# Shaping a minibinder against formimidoyltetrahydrofolate cyclodeaminase

The target is formimidoyltetrahydrofolate cyclodeaminase from Bacillota, an enzyme of folate metabolism.

Target sequence, possibly one domain of the protein: MDYKDVMDLILDTDDVTVGGGSASALSGALACGLIGMVCKLSTKKDYGIAPDMQLEYARELEELREKLFKGVVDDANAYGVIRDAYKLPKETEEEKVIRKQAIADAGVVGASAPLENAKLCRRVYDIGLKLDGKTNPNCYTDLAIGCELAKIGTNGCLMNIDANLPLVKDEAKLQEFNDAMKELRIY

Starting minibinder, 64 residues: GVSPLRYAEVAKEYAAELIAQGYEDIAIDLYGYLMFGEPLDEDDPELMEKYRKFNELLAAAARE

Modelled complex:
Amino acid sequence: MDYKDVMDLILDTDDVTVGGGSASALSGALACGLIGMVCKLSTKKDYGIAPDMQLEYARELEELREKLFKGVVDDANAYGVIRDAYKLPKETEEEKVIRKQAIADAGVVGASAPLENAKLCRRVYDIGLKLDGKTNPNCYTDLAIGCELAKIGTNGCLMNIDANLPLVKDEAKLQEFNDAMKELRIY
Amino acid sequence: GVSPLRYAEVAKEYAAELIAQGYEDIAIDLYGYLMFGEPLDEDDPELMEKYRKFNELLAAAARE
Repeated sequence: MDYKDVMDLILDTDDVTVGGGSASALSGALACGLIGMVCKLSTKKDYGIAPDMQLEYARELEELREKLFKGVVDDANAYGVIRDAYKLPKETEEEKVIRKQAIADAGVVGASAPLENAKLCRRVYDIGLKLDGKTNPNCYTDLAIGCELAKIGTNGCLMNIDANLPLVKDEAKLQEFNDAMKELRIY
Repeated sequence: GVSPLRYAEVAKEYAAELIAQGYEDIAIDLYGYLMFGEPLDEDDPELMEKYRKFNELLAAAARE
């Protein structure tokens, strides 16, 4: 899927399957672009981090960007799994039992996709923090904006994990999701 | 009215209450409507009663 297809997916206001979780992953990808550019512009001298380390951060941010682009699609697909589970028949008691379990399983899928995206966005944010005060000062606003985009991406993904938790029946998965949200939240 | 974040909090808390009270099937369907836009079965009187109770809780939250 190319970048145009990803943008068309997110910007389609008639598509109810693409929402805040997908937008949060994209926010993280945008942060990768800005912070990565700052890294590459901070290599003509040592601003507090060696030029080779700035380039290594830029390479990591490019990898994170690509994973977050995939994360946009993964989030939309996870929403589809929830929708499909709710569409299962519920005319008989057997159908109701099957549907209830499918919705619970879908809740795990629905929380897992934004969890992965939150981990990626959090790493972008943490890289931004390591760079603070140690980059080309002419790029300060781009670094600051990139950090804000990563923060929004992280916390937005966490909101989307939380929205799925009432569907989740697996207690071990609930504990995992709650622990991860506490660890990843940016205050 | 209430903020979208407060709406989501009320919806999550009420779903948990309904599950604890033994209304799991109703809770799941109502939560699907409130949070994921799934259709609400308006011909189910017990579901509609719980939905009316949700709106009372939402109105109470708006007065906070």

The site is mostly helical. It brings together the target's aromatic Tyr79 and Tyr86, its positively charged Lys90, Arg99 and Lys100, and a stretch from Asp162 to Leu167. The binder meets it with two helices and a loop.

All structures and outcomes here are computed, not measured. Each candidate makes substitutions in the baseline, the best binder so far, and replaces it only by improving on it.

## The first helix and the loop

The first candidate puts lysine in place of Ile19, a first-helix residue that only grazes the target's Pro166. Association is predicted to be favored over the starting design. Lys19 hydrogen bonds to the backbone of Pro166, probably benefiting from reach and a polar tip that isoleucine lacks. This becomes the baseline.

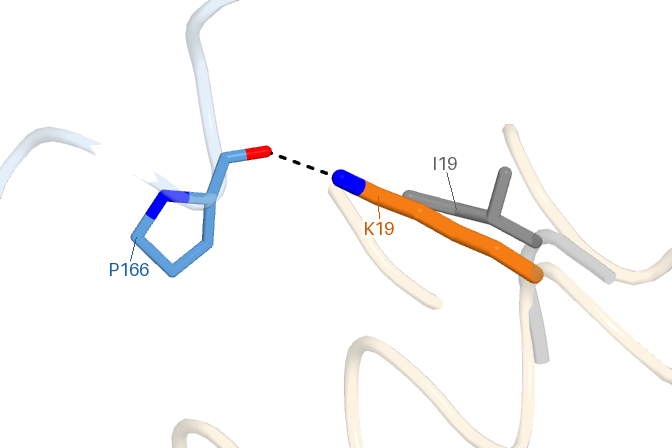
Lysine in place of Ile19 beside Pro166, with the old side chain gray, the new one orange and the target blue. Each close-up shows one of several predicted models, with close polar atoms joined by dashes; the discussion ignores those that don't recur across predictions.

Next, isoleucine returns in place of Lys19, the new partner of that backbone, and glutamine replaces the loop's Glu38, which rests on the target's Arg83 and Tyr86. The modelled interface is neither stronger nor weaker. Gln38 adds a hydrogen bond to the target's Tyr79, perhaps offsetting the one lost at 19. The baseline stays.

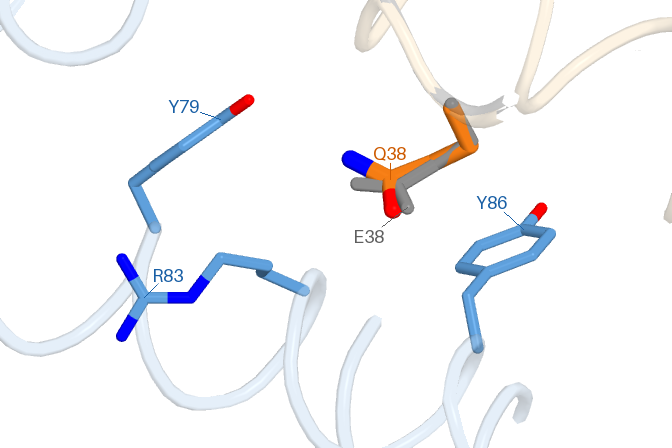
Glutamine in place of Glu38, with the target's Tyr79, Arg83 and Tyr86.

Phenylalanine now replaces Tyr31, a second-helix residue that hydrogen bonds to the target's Ala163 backbone and lies against Pro166. Glutamate also replaces the loop's Asp41, which has no steady contact. The pair is predicted to reduce affinity and is dropped. Glu41 gains a salt bridge to the target's Lys90, while Phe31 touches Pro166 and Leu167 but loses the hydrogen bond. The missing hydroxyl is a plausible cause, though it is not isolated here.

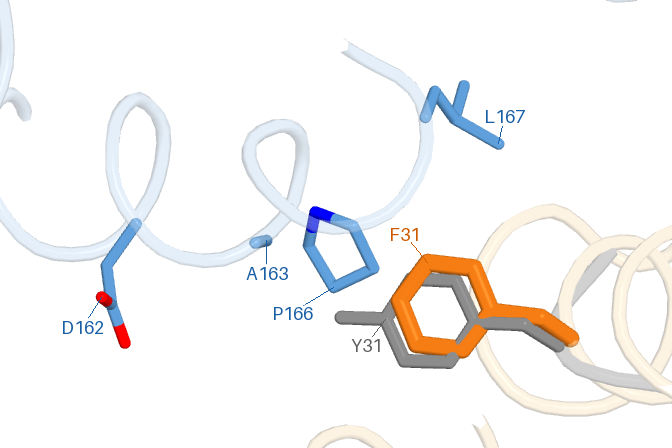
Phenylalanine in place of Tyr31, with the target's Asp162, Ala163, Pro166 and Leu167.

Another candidate puts tyrosine in place of both Ala15, which has no steady contact, and Glu38, against the target's Arg83 and Tyr86. Calculations indicate a neutral effect on complex formation, so neither is kept. Tyr15 bonds to the target's Pro166 backbone and Tyr38 to its Tyr86 backbone, but the binder's Lys19 loses its own bond. The first helix may simply be swapping one donor for another.

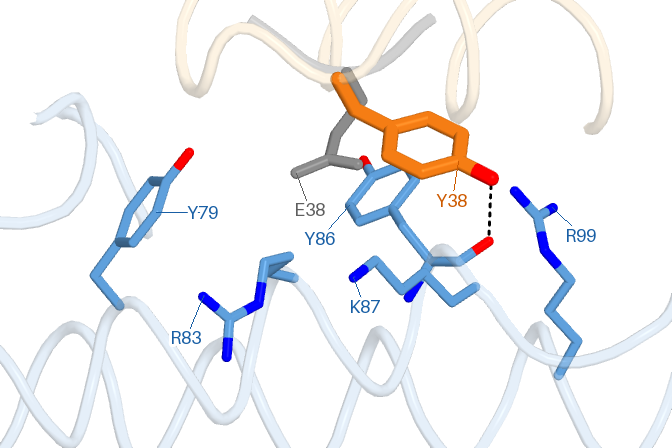
Tyrosine in place of Glu38, with the target's Arg83, Tyr86 and Lys87.

## The second helix and the loop

Tyrosine replaces Leu5, which touches the target's Met159, and glutamate replaces Asp29, which forms salt bridges with the target's Lys90 and Arg99. Predicted binding is essentially unaffected, and the baseline stands. Tyr5 finds no steady partner and Glu29 keeps only the Arg99 bridge, suggesting that the lost contacts are dispensable in this setting.

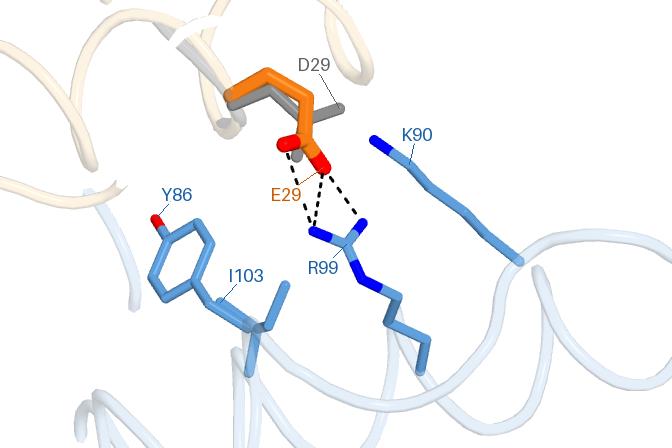
Glutamate in place of Asp29, with the target's Lys90 and Arg99.

In the loop, methionine replaces Glu38, beside the target's Arg83 and Tyr86, and tyrosine replaces the unengaged Asp41. Contact with the target is expected to strengthen. Met38 extends its packing to the target's Tyr79, while Tyr41 lies against Lys90 and hydrogen bonds to Arg99. A flexible nonpolar chain plausibly suits the aromatic patch, and a ring can cover a lysine's hydrocarbon stem. The two share the credit and enter the baseline together.

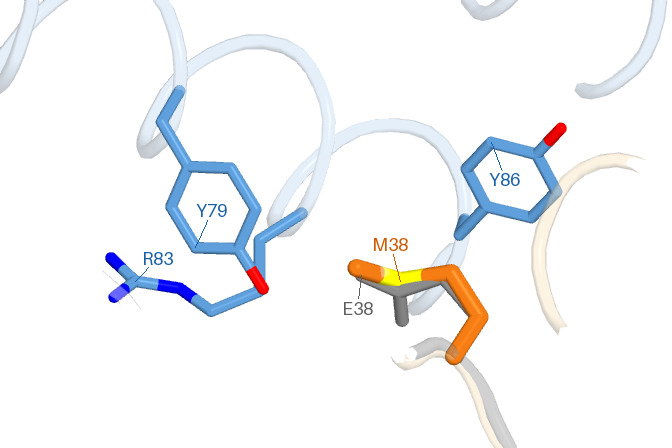
Methionine in place of Glu38, with the target's Tyr79, Arg83 and Tyr86.

The next candidate has glutamate in place of Asp29, partner to the target's Lys90 and Arg99, and asparagine in place of Tyr31, partner to its Ala163 and Pro166. Predicted association is strongly disfavored, and both are discarded. Glu29 keeps both bridges, but Asn31 only brushes the target's Tyr86 and Leu167, and the binder's Lys19 loses its hydrogen bond. Since Glu29 was tolerated earlier, the short asparagine is the likelier cause.

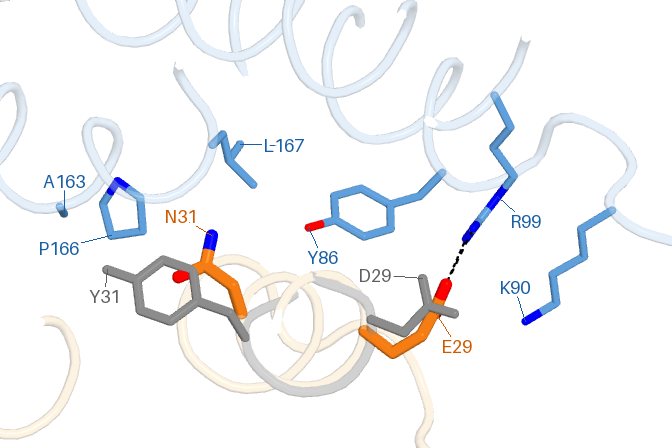
Glutamate in place of Asp29 and asparagine in place of Tyr31, with the target's Lys90, Arg99, Ala163 and Pro166.

The binder's Phe36 sits against the target's Ile82, Asn164 and Leu167 and bonds through its backbone to Tyr79, while Met38 covers Tyr79, Arg83 and Tyr86. With leucine in place of Phe36 and tryptophan in place of Met38, the modelled interface becomes much weaker, and the baseline stays. The binder has no reliable placement, so contacts cannot explain the result. Tryptophan's bulk is one possibility.

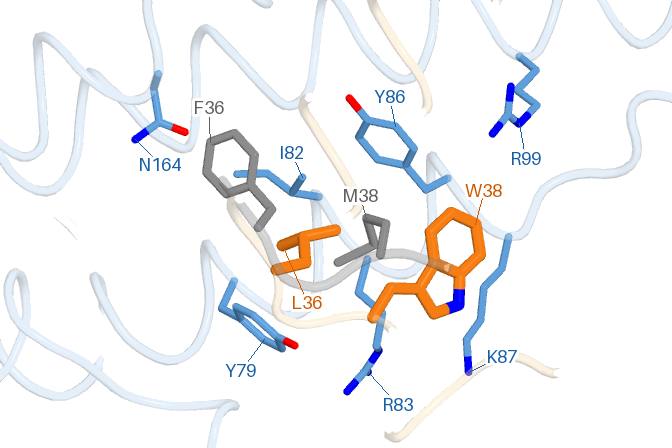
Leucine in place of Phe36 and tryptophan in place of Met38, with the target's Tyr79, Ile82, Arg83 and Tyr86.

Phenylalanine again replaces Tyr31, the donor to the target's Ala163 backbone, and histidine replaces Tyr41, which engages the target's Lys90 and Arg99. The pair is predicted to reduce affinity sharply and is set aside. Phe31 still has nonpolar contacts, but His41 hardly reaches Lys90. Both tyrosine hydrogen bonds vanish, and either loss could contribute.

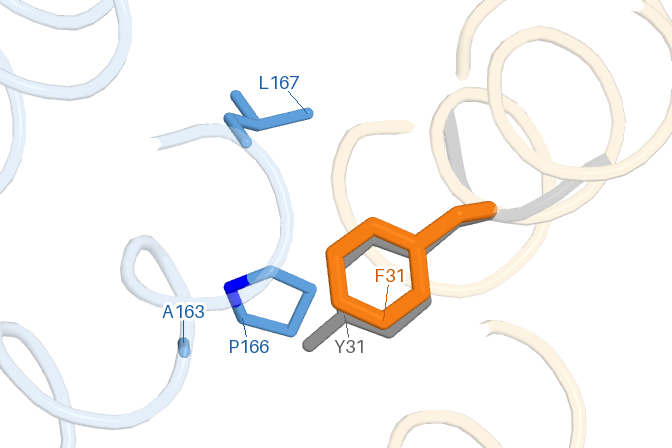
Phenylalanine in place of Tyr31, with the target's Ala163, Pro166 and Leu167.

A single substitution puts phenylalanine in place of Asp29, between the target's Lys90 and Arg99. Calculations indicate that this strongly disfavors complex formation, so Asp29 stays. The ring leans on Arg99, but both salt bridges are gone. Given glutamate's earlier tolerance, negative charge seems to matter more here than exact length.

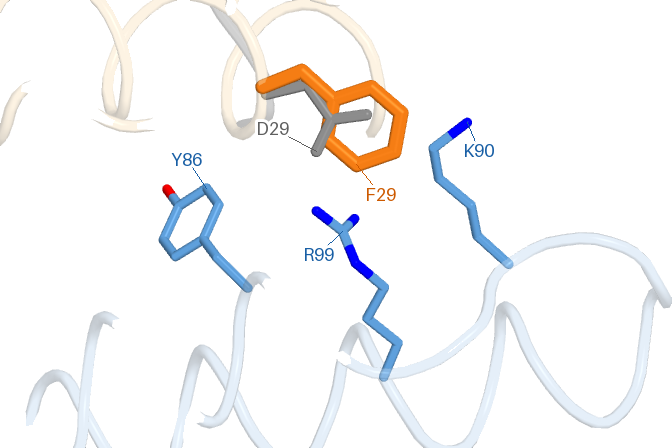
Phenylalanine in place of Asp29, with the target's Tyr86, Lys90 and Arg99.

Leucine alone then replaces Tyr31, against the target's Ala163 and Pro166. Predicted binding is far worse, and the tyrosine is retained. Leu31 touches the target's Pro166 and Leu167 but cannot bond to Ala163, and the binder's Tyr41 loses its bond to Arg99. As with phenylalanine, nonpolar contact appears insufficient: the position probably needs a hydroxyl held at tyrosine's reach.

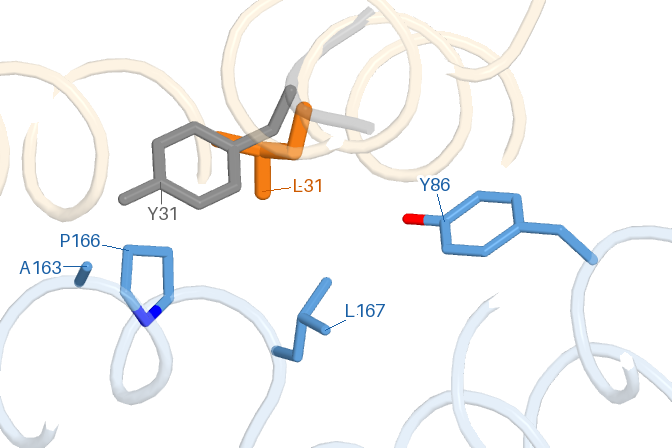
Leucine in place of Tyr31, with the target's Ala163, Pro166 and Leu167.

## Around the target's Pro166, Tyr86 and Lys100

Arginine replaces Lys19, the donor to the target's Pro166 backbone, and phenylalanine replaces Met38, on the target's Tyr79, Arg83 and Tyr86. Contact is expected to weaken, so neither is adopted. Arg19 preserves the hydrogen bond, and Phe38 even adds the target's Ile82. The binder's Tyr41 loses its bond to Arg99, however, so the rigid ring may be shifting the loop.

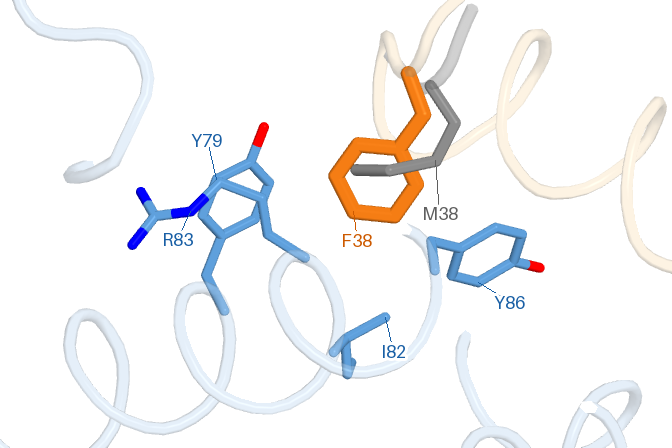
Phenylalanine in place of Met38, with the target's Tyr79, Ile82, Arg83 and Tyr86.

The following candidate has only isoleucine in place of Met38, over those same three target residues. Predicted association is disfavored relative to the baseline, which stays. Ile38 keeps the target's Arg83 and Tyr86 but misses Tyr79, and the binder's Tyr41 again loses its hydrogen bond. Methionine's longer, unbranched shape seems to count, beyond its being nonpolar.

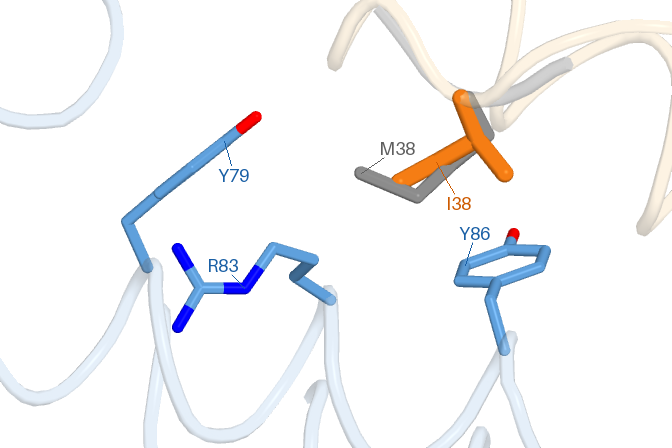
Isoleucine in place of Met38, with the target's Tyr79, Arg83 and Tyr86.

The binder's Lys12 forms a salt bridge with the target's Asp162 and touches Pro166, while its Asp25 pairs with the target's Lys100. With glutamate in place of Lys12 and tyrosine in place of Asp25, the modelled interface is much weaker, and both are rejected. Glu12 has no steady contact, and Tyr25 rests on the target's Lys96. Two salt bridges disappear at once, and Asp162 may repel the new glutamate.

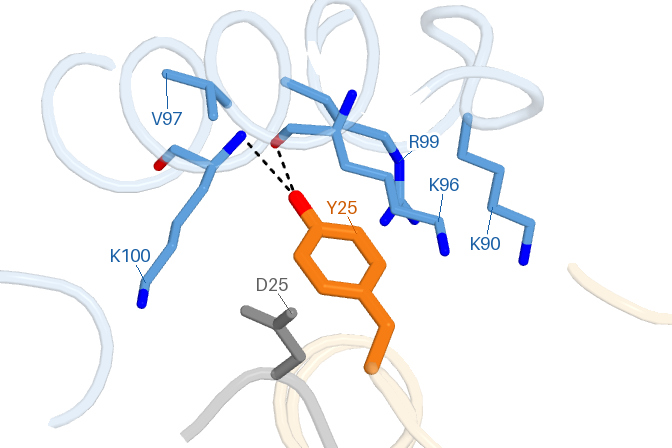
Tyrosine in place of Asp25, with the target's Lys96, Arg99 and Lys100.

Tryptophan replaces the second helix's Glu24, which forms a salt bridge with the target's Lys100. Leucine replaces Phe36, neighbor to the target's Tyr79, Ile82, Asn164 and Leu167. The pair is predicted to enhance affinity and becomes the baseline. Trp24 lies against the target's Lys100 and Lys169, and Leu36 keeps the backbone bond to Tyr79 and the Leu167 contact. The broad ring may suit the two lysines while the binder's Asp25 still supplies charge, though neither substitution is isolated. Leucine's acceptance here also points to Trp38 as the earlier problem.

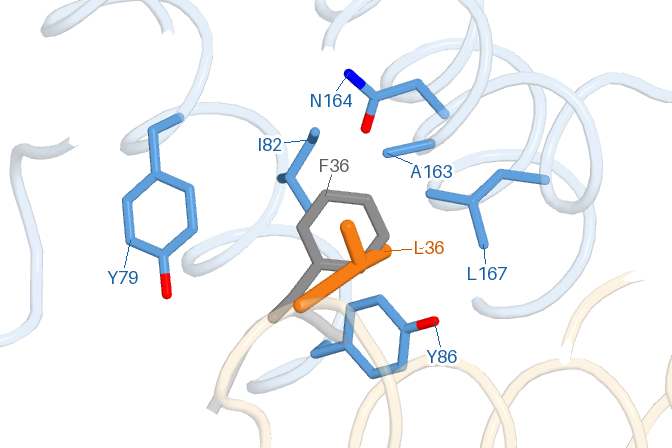
Leucine in place of Phe36, with the target's Tyr79, Ile82, Asn164 and Leu167.

Aspartate now replaces Lys12, partner to the target's Asp162 and Pro166, and leucine replaces Met38, on the target's Tyr79, Arg83 and Tyr86. Calculations indicate that complex formation is strongly disfavored, so the baseline holds. No dependable bound arrangement emerges to explain why, although both an acid at 12 and a branched chain at 38 have accompanied earlier setbacks.

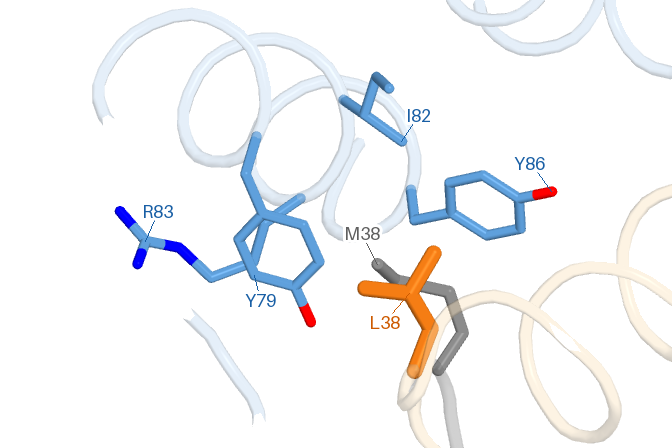
Leucine in place of Met38, with the target's Tyr79, Ile82, Arg83 and Tyr86.

Leucine replaces Tyr31, against the target's Ala163 and Pro166, and arginine replaces Met38, beside the target's Tyr79, Arg83 and Tyr86. Predicted binding is far worse, and neither is kept. The placement is too uncertain to assign contacts. Leu31 was already costly alone, and Arg38 may add repulsion from the target's Arg83.

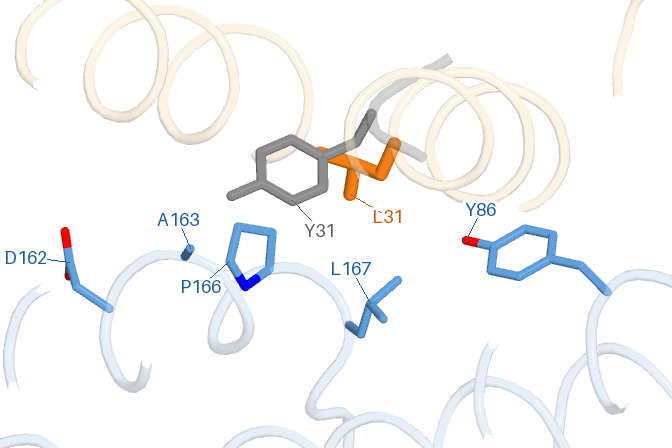
Leucine in place of Tyr31, with the target's Asp162, Ala163, Pro166 and Leu167.

## What this target wants

The best design carries Lys19, Trp24, Leu36, Met38 and Tyr41. It is predicted to bind far better than the starting binder, with a confidently modelled interface.

Final sequence: GVSPLRYAEVAKEYAAELKAQGYWDIAIDLYGYLMLGMPLYEDDPELMEKYRKFNELLAAAARE

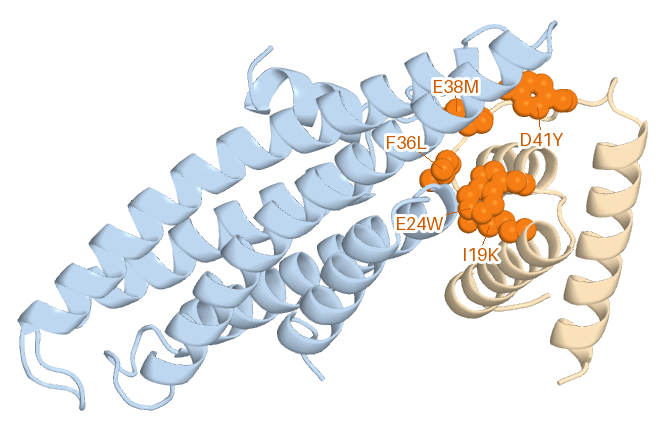
The whole final complex, with the target pale blue, the binder pale orange and side chains that differ from the start as orange spheres.

The predictions favor long hydrogen-bond donors facing the target's backbone: Tyr31 for Ala163 and Lys19 for Pro166. They also favor matched charges, with an acid at binder position 29 beside the target's Lys90 and Arg99. On evidence from paired substitutions, the binder's Lys12 and Asp25 are worth keeping opposite Asp162 and Lys100.

The binder's Ile28, never varied, packs against the target's Lys100, Ile103 and Leu167 and makes a backbone hydrogen bond to Tyr86. Around it, the models favor flexible Met38 on the target's tyrosines and the rings of Trp24 and Tyr41 against its lysines, while position 36 accepts leucine or phenylalanine.

The predictions argue against giving up Tyr31, removing the charge at 29, placing an acid at 12, or trading Met38 for a branched or bulky side chain. Extra nonpolar contact does not appear to make up for losing a well-placed hydrogen bond.